The target was NADH-quinone oxidoreductase subunit C from Terriglobia, possibly a single domain of it: MLPDNLKDMAVPAAIEAWDSAVVTGGSHEFGETLLFVQPERIVAVCQYLKTQLKFERLSGVTCIDRFPAEPRFEVLYLLHSIARNERLKLKVALGSDAPQVESVTAVWAGADWYEREVFDLFGVKFHNHPNLKRLMMPEDWEGHPLRKDFPVHGHKYSYQND

The starting design was an 86-residue minibinder: ESLLERYARIFYNLVDKYLSNPEDREEMLREFAEEFPEGEGRSDGDIFRAFIKMVRFIVRKFYDEGPDDEKLEELIERVREIFRNR

Computed backbone of the complex, before any changes:
Amino acid sequence: MLPDNLKDMAVPAAIEAWDSAVVTGGSHEFGETLLFVQPERIVAVCQYLKTQLKFERLSGVTCIDRFPAEPRFEVLYLLHSIARNERLKLKVALGSDAPQVESVTAVWAGADWYEREVFDLFGVKFHNHPNLKRLMMPEDWEGHPLRKDFPVHGHKYSYQND
Amino acid sequence: ESLLERYARIFYNLVDKYLSNPEDREEMLREFAEEFPEGEGRSDGDIFRAFIKMVRFIVRKFYDEGPDDEKLEELIERVREIFRNR
């Protein structure tokens, strides 16, 4: 349900009119709108935003680990309408048990690397991603090193000189 | 060479080699100094996590510069090698 302070803003209002079940919360601070989106709706709302509201560019995907809070993971999408010079932030909240969400690579191919980075470092899985594999960590690395509970003594670590 | 000294050397080499925008280079050097203030004691685990975050910033900044696929793969392979040798 759209918060009252966002109901008069063009983009939040358009999303609410399009599908009232999509937005679960949000804020507007420092000239930027943040909307929480139901995870199951992320691809649909991204498709809508790109095609109907001219958010042509995805400028980033990242993740926040709220450990020990639940839902633990927030995946953040940074959208930009170049035509209107307007930015929009979307968040999906995911639980700590098998965090997963649909890939938005079907909407913006540029999501590919961003989603691989989030998968690599935080362990969020992106369904239907064309090549979901680690980006920065080696292929045999165990765990997700930007998780707040990542055990530093339990990972492979070497001081070997070159 | 301490862990922090090794990571600082690797970090500065990556910034120098891959970031061409002077403002991004200055930002990265400033972020590193703020993350690792001189004289502050930290566990190796804290230093390692901070280093991952700093390398991530370099990778993201370089990706946003729009290099061709070959240069992107070169950076990623170097980053993976850095962590493989941990």
């Amino acid at each position: 349900m759209l918060p009252d302070n966002l109901k008069d803003m063009a983009v939040p209002a358009a999303i609410e009119a399009w599908d009232s079940a999509v937005v679960t919360g949000g804020s507007h601070e420092f000239g930027e709108t943040l909307l929480f989106v139901q995870p199951e709706r992320i691809v649909a709302v991204c498709q809508y935003l790109k095609t109907q509201l001219k958010f042509e560019r995805l400028s980033g995907v990242t993740c926040i680990d709220r450990f020990p809070a639940e839902p633990r993971f927030e995946v953040l999408y940074l959208l930009h309408s170049i035509a209107r010079n307007e930015r929009l932030k979307l968040k999906v909240a995911l639980g700590s048990d098998a965090p997963q969400v649909e890939s938005v690579t079907a909407v913006w191919a540029g999501a590919d690397w961003y989603e691989r980075e989030v998968f690599d470092l935080f362990g969020v899985k992106f369904h239907n991603h064309p090549n979901l594999k680690r980006l920065m960590m080696p292929e045999d690395w165990e765990g997700h090193p930007l998780r707040k509970d990542f055990p530093v003594h339990g990972h492979k670590y070497s001081y070997q000189n070159d | 060479e301490s862990l922090l000294e090794r990571y600082a050397r690797i970090f500065y080499n990556l910034v120098d080699k891959y970031l061409s925008n002077p403002e991004d280079r200055e930002e990265m050097l400033r972020e590193f100094a703020e993350e690792f203030p001189e004289g502050e004691g930290r566990s190796d685990g804290d230093i390692f996590r901070a280093f991952i975050k700093m390398v991530r910033f370099i990778v993201r900044k370089f990706y946003d510069e729009g290099p061709d696929d070959e240069k992107l793969e070169e950076l990623i392979e170097r980053v993976r090698e850095i962590f493989r040798n941990r």

All structures and outcomes described here came from computation, and none was checked at the bench.

The site on the target combined a helical stretch (Trp113, Tyr114, Arg116, Glu117, Leu121), neighbouring strand residues such as Thr62, and a long loop running from Arg134 through Met136, Trp141 and Leu146 to Tyr159. The binder approached mainly with helices 3 and 4. Its Ile52, Val55, Ile76 and Val79 met nonpolar side chains, Arg56 and Arg60 formed salt bridges with the target's Glu117, and Arg80 hydrogen-bonded to the loop's backbone. Every replacement below was made in the binder, starting from the running best.

## Variant 1: D44Q, R49Y, K53V, V79A

It seemed that D44Q, R49Y, K53V and V79A, placed together in the starting design, were highly unfavorable to predicted binding. Asp44 had hydrogen-bonded to the target's Tyr159, Arg49 had grazed the loop around Pro145, and Lys53 and Val79 had rested on the target's Leu146 and Met136. No reliable binding arrangement emerged for the variant. Shortening residues 53 and 79 may have removed useful packing, but the four effects could not be separated.

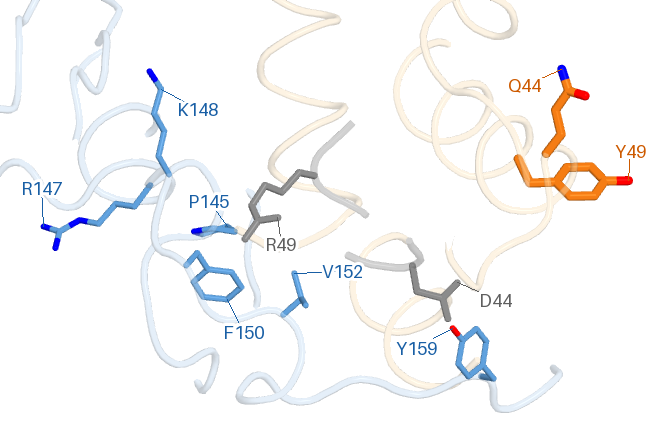
R49Y and D44Q, overlaid on the earlier pose near target residues Pro145, Phe150 and Tyr159, with old side chains gray, new ones orange and the target's residues blue. These views use one predicted model apiece and draw its polar contacts as dashes; the text counts only contacts that most of the models share.

## Variant 2: K17E

All told, the K17E variant was predicted to bind about as well as the starting design, and it was not kept. Neither lysine nor glutamate at this helix 1 position made a lasting contact with the target, which probably explains why reversing the charge mattered so little.

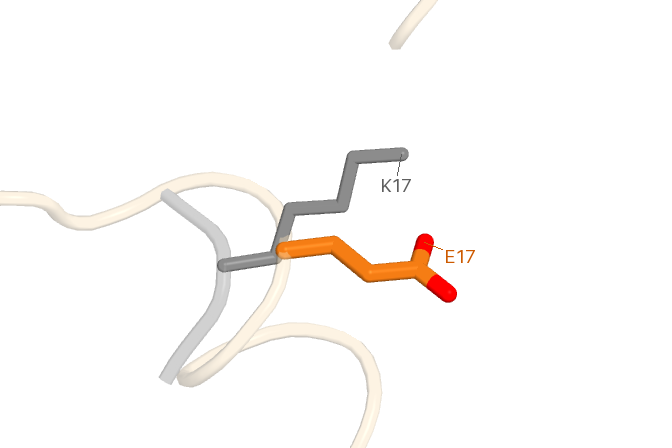
K17E, with no target residue near enough to be drawn.

## Variant 3: F48L

F48L appeared beneficial to predicted binding, and the variant became the running best. In helix 3, Phe48 had packed against the target's Trp141 and Tyr157, whereas Leu48 only brushed Trp141. The contacts therefore did not explain the gain. Leucine favors helices and takes up less room, so it may have let the surrounding interface settle more comfortably.

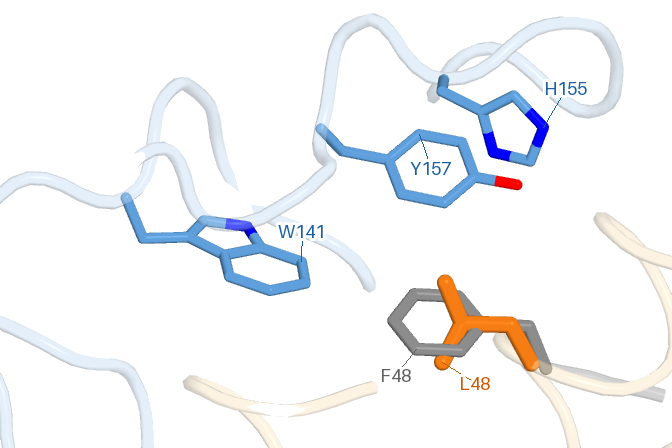
F48L beside target residues Trp141, His155 and Tyr157.

## Variant 4: I52M, R60K, R80K, R86A

The combination of I52M, R60K, R80K and R86A was predicted to destabilize binding severely, and was discarded. Ile52 had lain against the target's Met137 and Pro145, and Arg86 against Trp141. Arg60 had paired with the target's Glu117, and both it and Arg80 had hydrogen-bonded to target backbone. The variant could not be placed with confidence. Lysine preserves arginine's charge but lacks its flat guanidinium group, which can donate several hydrogen bonds at once, so these conservative-looking replacements may have contributed.

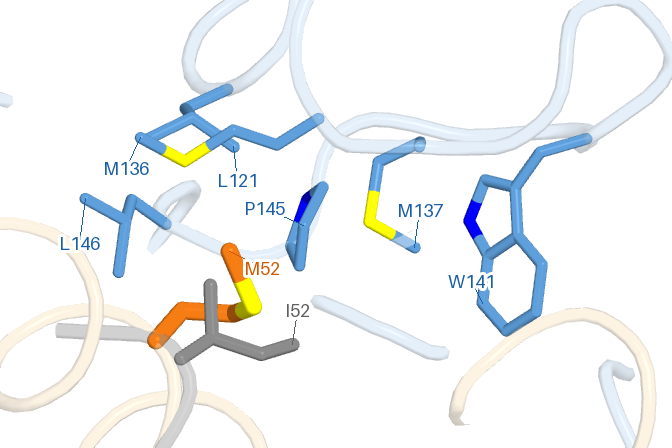
I52M among target residues Leu121, Met136, Met137, Trp141, Pro145 and Leu146.

## Variant 5: K53E, V55L, L72D, V79R

In the running best, K53E, V55L, L72D and V79R together seemed very unfavorable to modelled binding, and were dropped. Lys53 had touched the target's Leu146, Val55 and Val79 its Met136, and Leu72 its Trp113. With the docking now uncertain, new contacts could not be assigned. Asp72 and Arg79 put charges where nonpolar surfaces had met, a plausible cost because burying a charge strips away its water.

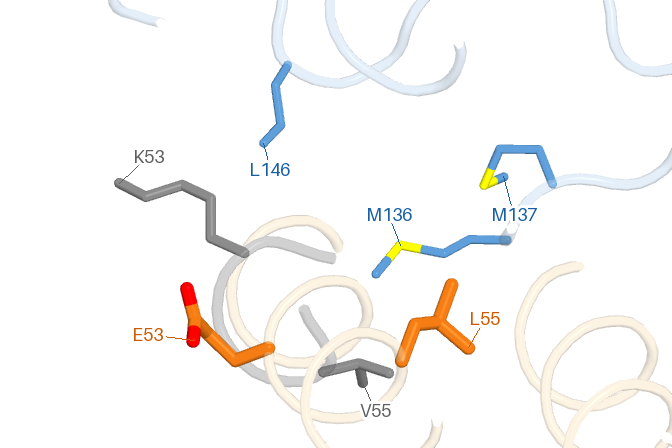
V55L and K53E near target residues Met136, Met137 and Leu146.

## Variant 6: Y12R, K53E, I76F, V79I

Overall, the variant with Y12R, K53E, I76F and V79I was predicted to bind more strongly, and all four replacements were carried forward. Residue 12 made no lasting target contact in either form. Glu53 lay against the target's Leu146 as lysine had, showing that K53E need not have caused the previous loss. In helix 4, Phe76 kept the contacts with the target's Trp113 and Leu135, and Ile79 the contact with Met136. These larger nonpolar side chains may have filled the interface better, though neither was tested alone.

Elsewhere, the binder's Leu48, Ile52 and Val59 gained packing on Trp141, Leu121 and Trp113, respectively. Its Arg60 lost a hydrogen bond to the target's Val61 backbone, and its Tyr63 and Asp64 let go of Tyr114.

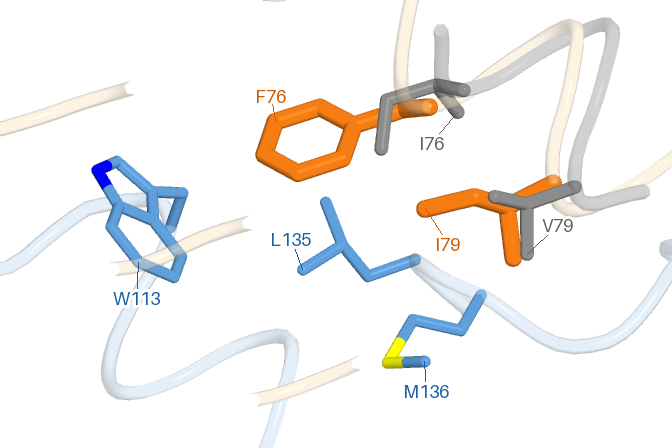
I76F and V79I with target residues Trp113, Leu135 and Met136.

## Variant 7: R49L, R60L, I79L, R86Q

R49L, R60L, I79L and R86Q together appeared highly detrimental to predicted binding, and were not retained. Arg49, Ile79 and Arg86 had packed on the target's Leu146, Met136 and Trp141, and Arg60 had formed a salt bridge with its Glu117. No dependable pose remained. Leucine cannot pair with a carboxylate, making R60L a reasonable suspect, although the altered shape at position 79 could also have mattered.

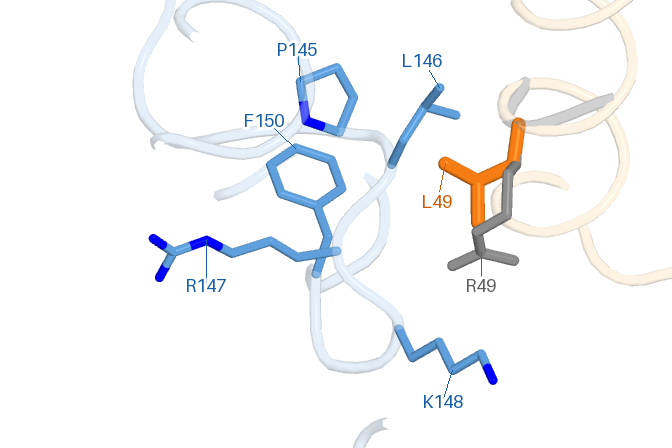
R49L, overlaid on the earlier pose beside target residues Pro145, Leu146 and Phe150.

## Variant 8: E53A

The single replacement E53A was computed to destabilize binding and was rejected. Glu53 had rested against the target's Leu146, but Ala53 made no steady contact. Since both lysine and glutamate had reached that leucine, the useful feature was probably the hydrocarbon stem of a long side chain, whichever charge it ended in.

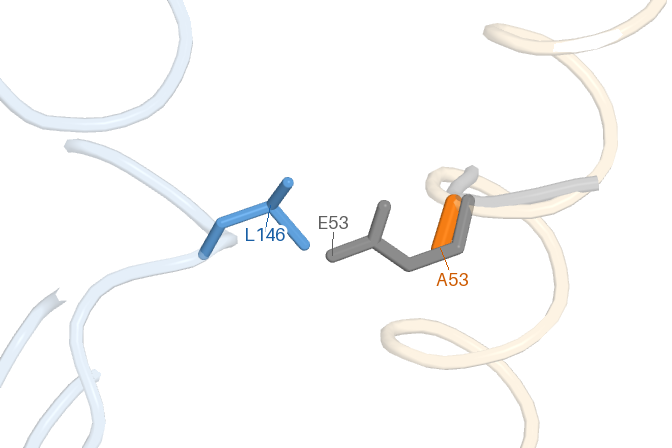
E53A next to the target's Leu146.

## Variant 9: R86L

It seemed that R86L was inconsequential for predicted binding, so arginine stayed. At the binder's C-terminus, Arg86 had packed on the target's Trp141, while Leu86 merely grazed Lys156 and Tyr157. Chain ends are often mobile, which may be why this contact could be given up at little cost.

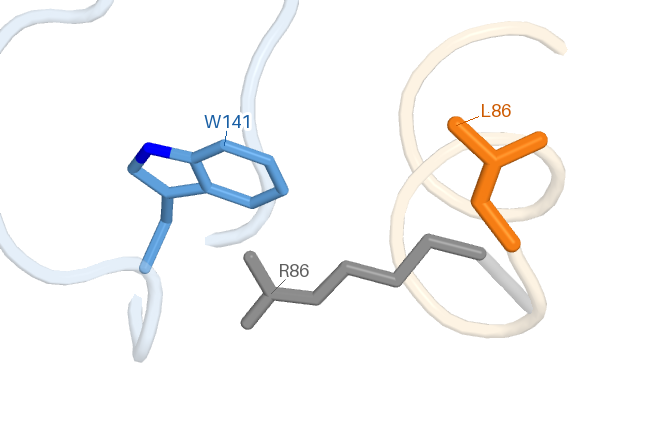
R86L near the target's Trp141.

## Variant 10: G45L, R49K, V59I

Taken together, G45L, R49K and V59I gave a variant expected to bind more strongly, and it became the running best. All three lay in helix 3. Gly45 had scarcely reached the target's Val152, whereas Leu45 packed on Phe150 and Pro151. Lys49 kept arginine's contact with the target's Leu146 and added Phe150. Ile59 kept valine's contact with Trp113 and added Met136.

The binder's Ile52 also gained Met136, its Leu72 packed on Trp113, and its Glu73 formed a salt bridge with the target's Arg116. Wider nonpolar coverage was a likely source of the gain, and exchanging glycine for leucine may also have steadied the helix, but no single replacement could be credited.

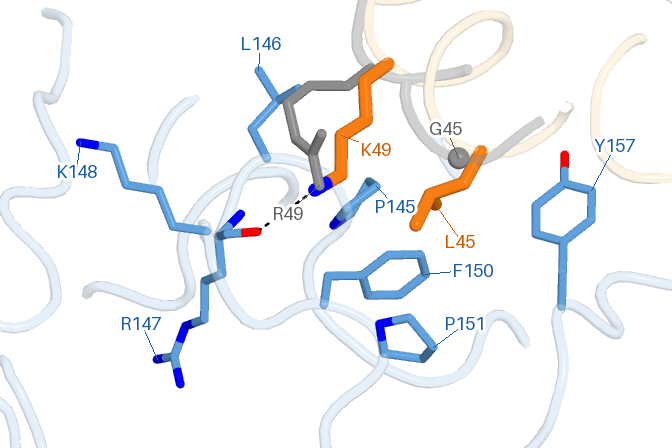
R49K and G45L with target residues including Leu146, Phe150 and Pro151.

## Variant 11: R56L, R60S, Y63N, F83R

R56L, R60S, Y63N and F83R jointly appeared very damaging to predicted binding, and were set aside. Arg56 had been richly connected, with a hydrogen bond to the target's Thr62, a salt bridge to Glu117 and packing on Leu121, Met136 and Leu146. Arg60 had by then bonded to the target's Ser59 backbone, near the like-charged Arg57. Tyr63 had lain on Trp113, and Phe83 along Met136 to Pro138. The variant found no convincing pose, perhaps because it lost polar anchors and two aromatic surfaces at once.

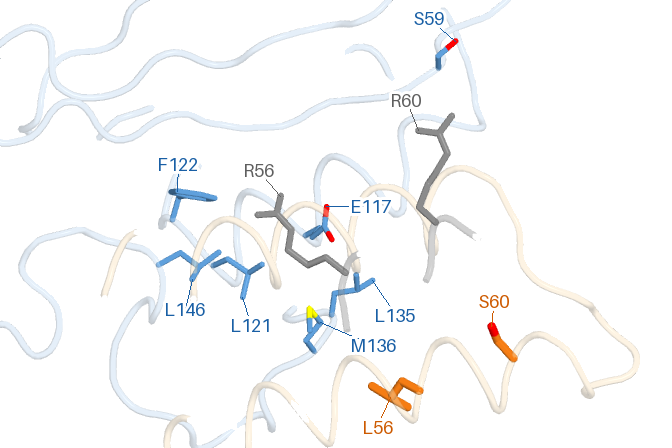
R56L and R60S, overlaid on the earlier pose near target residues Ser59, Glu117, Leu121 and Met136.

## Variant 12: R80S

R80S, on its own, was predicted to be strongly destabilizing for binding and was discarded. Arg80 had stretched along the target's loop from Leu135 to Pro138 and hydrogen-bonded to the Leu135 backbone. With serine, the complex could no longer be modelled reliably. Serine is presumably too short for either role, and those roles evidently outweighed any repulsion between Arg80 and the target's nearby Arg116.

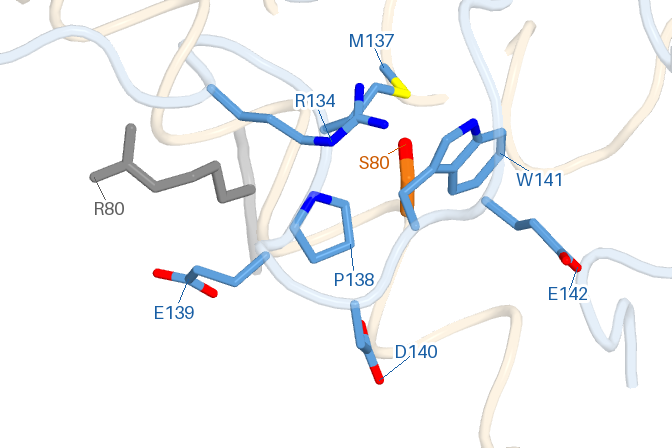
R80S, overlaid on the earlier pose beside target residues Arg134, Met137, Pro138 and Glu139.

## Variant 13: R6K, F76V, R80F, R86I

It seemed that introducing R6K, F76V, R80F and R86I was markedly unfavorable to predicted binding, and the running best stood. Residue 6 had no steady contact before or after. Val76 held the target's Trp113 but lost Leu135, and Ile86 lost arginine's contacts with Trp141 and Tyr159. Phe80 still covered the target's loop, from Arg134 to Pro138, but without the backbone hydrogen bond.

The binder's Arg60 and Tyr63 gained backbone hydrogen bonds to the target's Val61 and Gly110, while its Lys49, Glu73 and Phe83 lost Leu146, Arg116 and Pro138, respectively. Read alongside R80S, this suggested that packing alone was insufficient at position 80, although F76V may have shared responsibility.

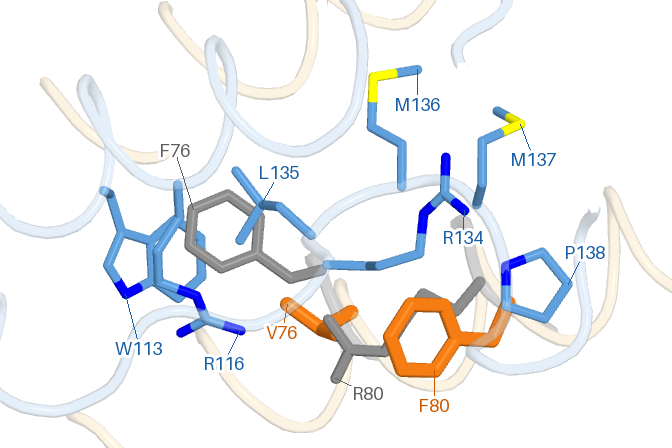
R80F and F76V with target residues Trp113, Arg116 and Arg134 through Pro138.

## Variant 14: D44N

All told, the D44N variant was computed to bind much like the running best and was not adopted. Asp44 no longer had its original hydrogen bond to the target's Tyr159, and Asn44 only skimmed Ser158 and Tyr159. Charge at this edge of the interface apparently counted for little.

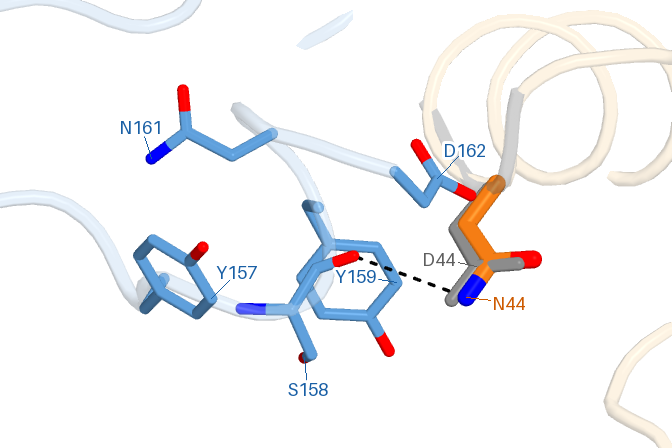
D44N near target residues Tyr157, Ser158 and Tyr159.

## Variant 15: E53Q

E53Q appeared inconsequential for modelled binding, and glutamate was retained. Glu53 by now touched the target's Leu146 only lightly, and Gln53 packed against it. Glutamine keeps glutamate's length without its charge, so the result, set beside E53A, supported the inference that reach mattered more than charge here.

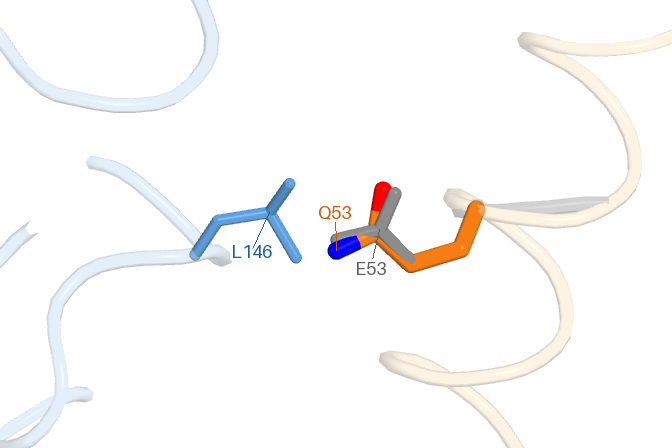
E53Q beside the target's Leu146.

## Variant 16: E73D

The verdict on E73D was neutral for predicted binding, leaving the running best unchanged. Glu73 had formed a salt bridge with the target's Arg116, whereas the shorter Asp73 had no stable partner. The bridge thus seemed dispensable, as is common for ion pairs that must compete with water.

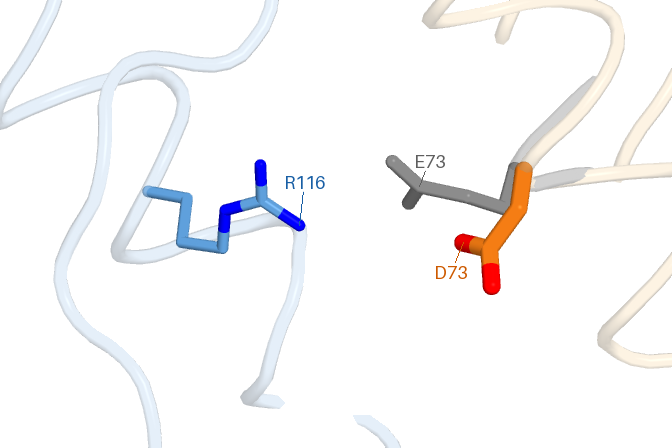
E73D and the target's Arg116.

## Variant 17: R6Y, I52L, E73Y

Placed in the running best, R6Y, I52L and E73Y seemed highly unfavorable to computed binding, and were not kept. Arg6 had made no steady contact and Glu73 had paired with the target's Arg116, while Ile52 had nestled among Leu121, Met136, Met137, Pro145 and Leu146. No trustworthy pose was found. Leucine branches differently from isoleucine and may have fitted this pocket poorly, as methionine may have in variant 4. Either new tyrosine could also have interfered.

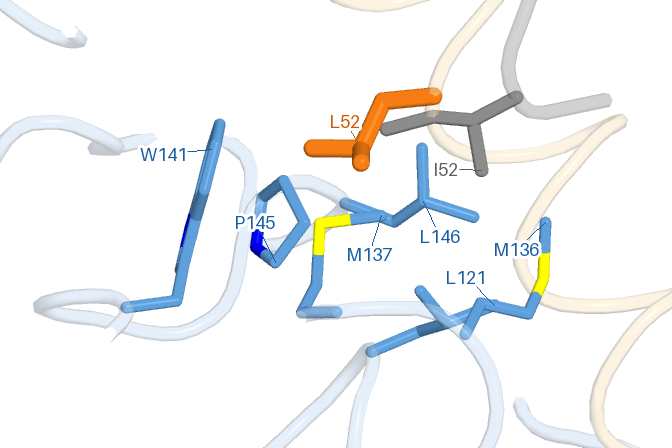
I52L, overlaid on the earlier pose among target residues Leu121, Met136, Met137, Pro145 and Leu146.

## Variant 18: K49V

On balance, the K49V variant was predicted to bind about equally well, and lysine stayed. Lys49 had packed on the target's Leu146 and Phe150, while Val49 only brushed Pro145 and Leu146. The binder's Glu53 meanwhile settled against Leu146, possibly compensating. The tolerance for valine suggested that Lys49 was not the main source of the gain in variant 10.

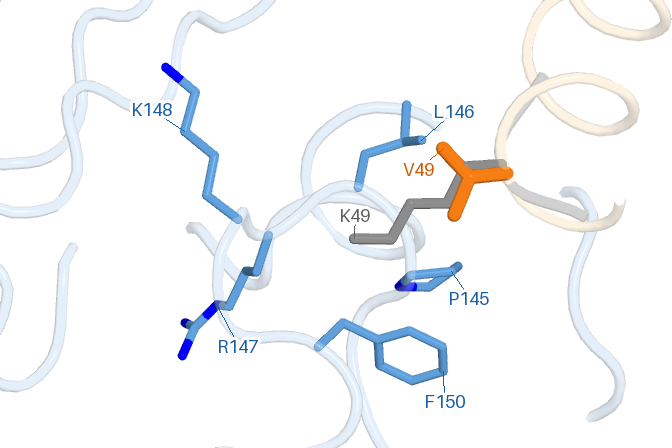
K49V beside target residues Pro145, Leu146 and Phe150.

## The final design

The best design overall was variant 10, which carried Y12R, G45L, F48L, R49K, K53E, V59I, I76F and V79I: ESLLERYARIFRNLVDKYLSNPEDREEMLREFAEEFPEGEGRSDLDILKAFIEMVRFIIRKFYDEGPDDEKLEELFERIREIFRNR

It was predicted to bind far better than the starting design, with a confidently modelled interface.

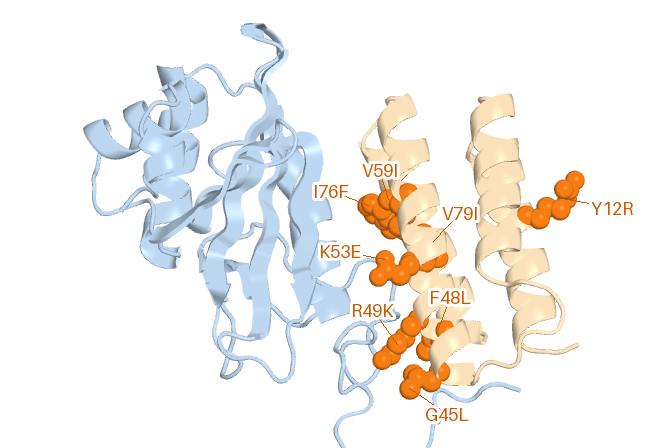
The final complex, with the target pale blue, the binder pale orange and the side chains that differ from the start shown as orange spheres.

## What the target wants from a binder

The predictions favored a broad nonpolar face on helices 3 and 4. The binder's Ile59, Tyr63, Leu72 and Phe76 covered the target's Trp113, while Ile52, Val55, Ile59, Ile79 and Phe83 surrounded its Met136. Leu45 extended this surface to Phe150 and Pro151. Larger nonpolar residues at 45, 59, 76 and 79 accompanied gains, although always in combination. Size was no general rule, since leucine outperformed phenylalanine at 48.

Among polar residues, the clearest preference was for Arg80, which both packed along the target's loop and bonded to its backbone. Arg56, paired with Glu117 and Thr62, and Arg60 also looked worth preserving, as did Ile52, though these were changed only alongside other residues. Position 53 favored a side chain long enough to reach Leu146. Positions 17, 44, 49, 73 and 86 each tolerated the single replacement tried.

The predictions argued against shortening residue 80 or 53 and, less directly, against putting charges into the nonpolar face or assuming that similar side chains were interchangeable at 52, 60 and 80.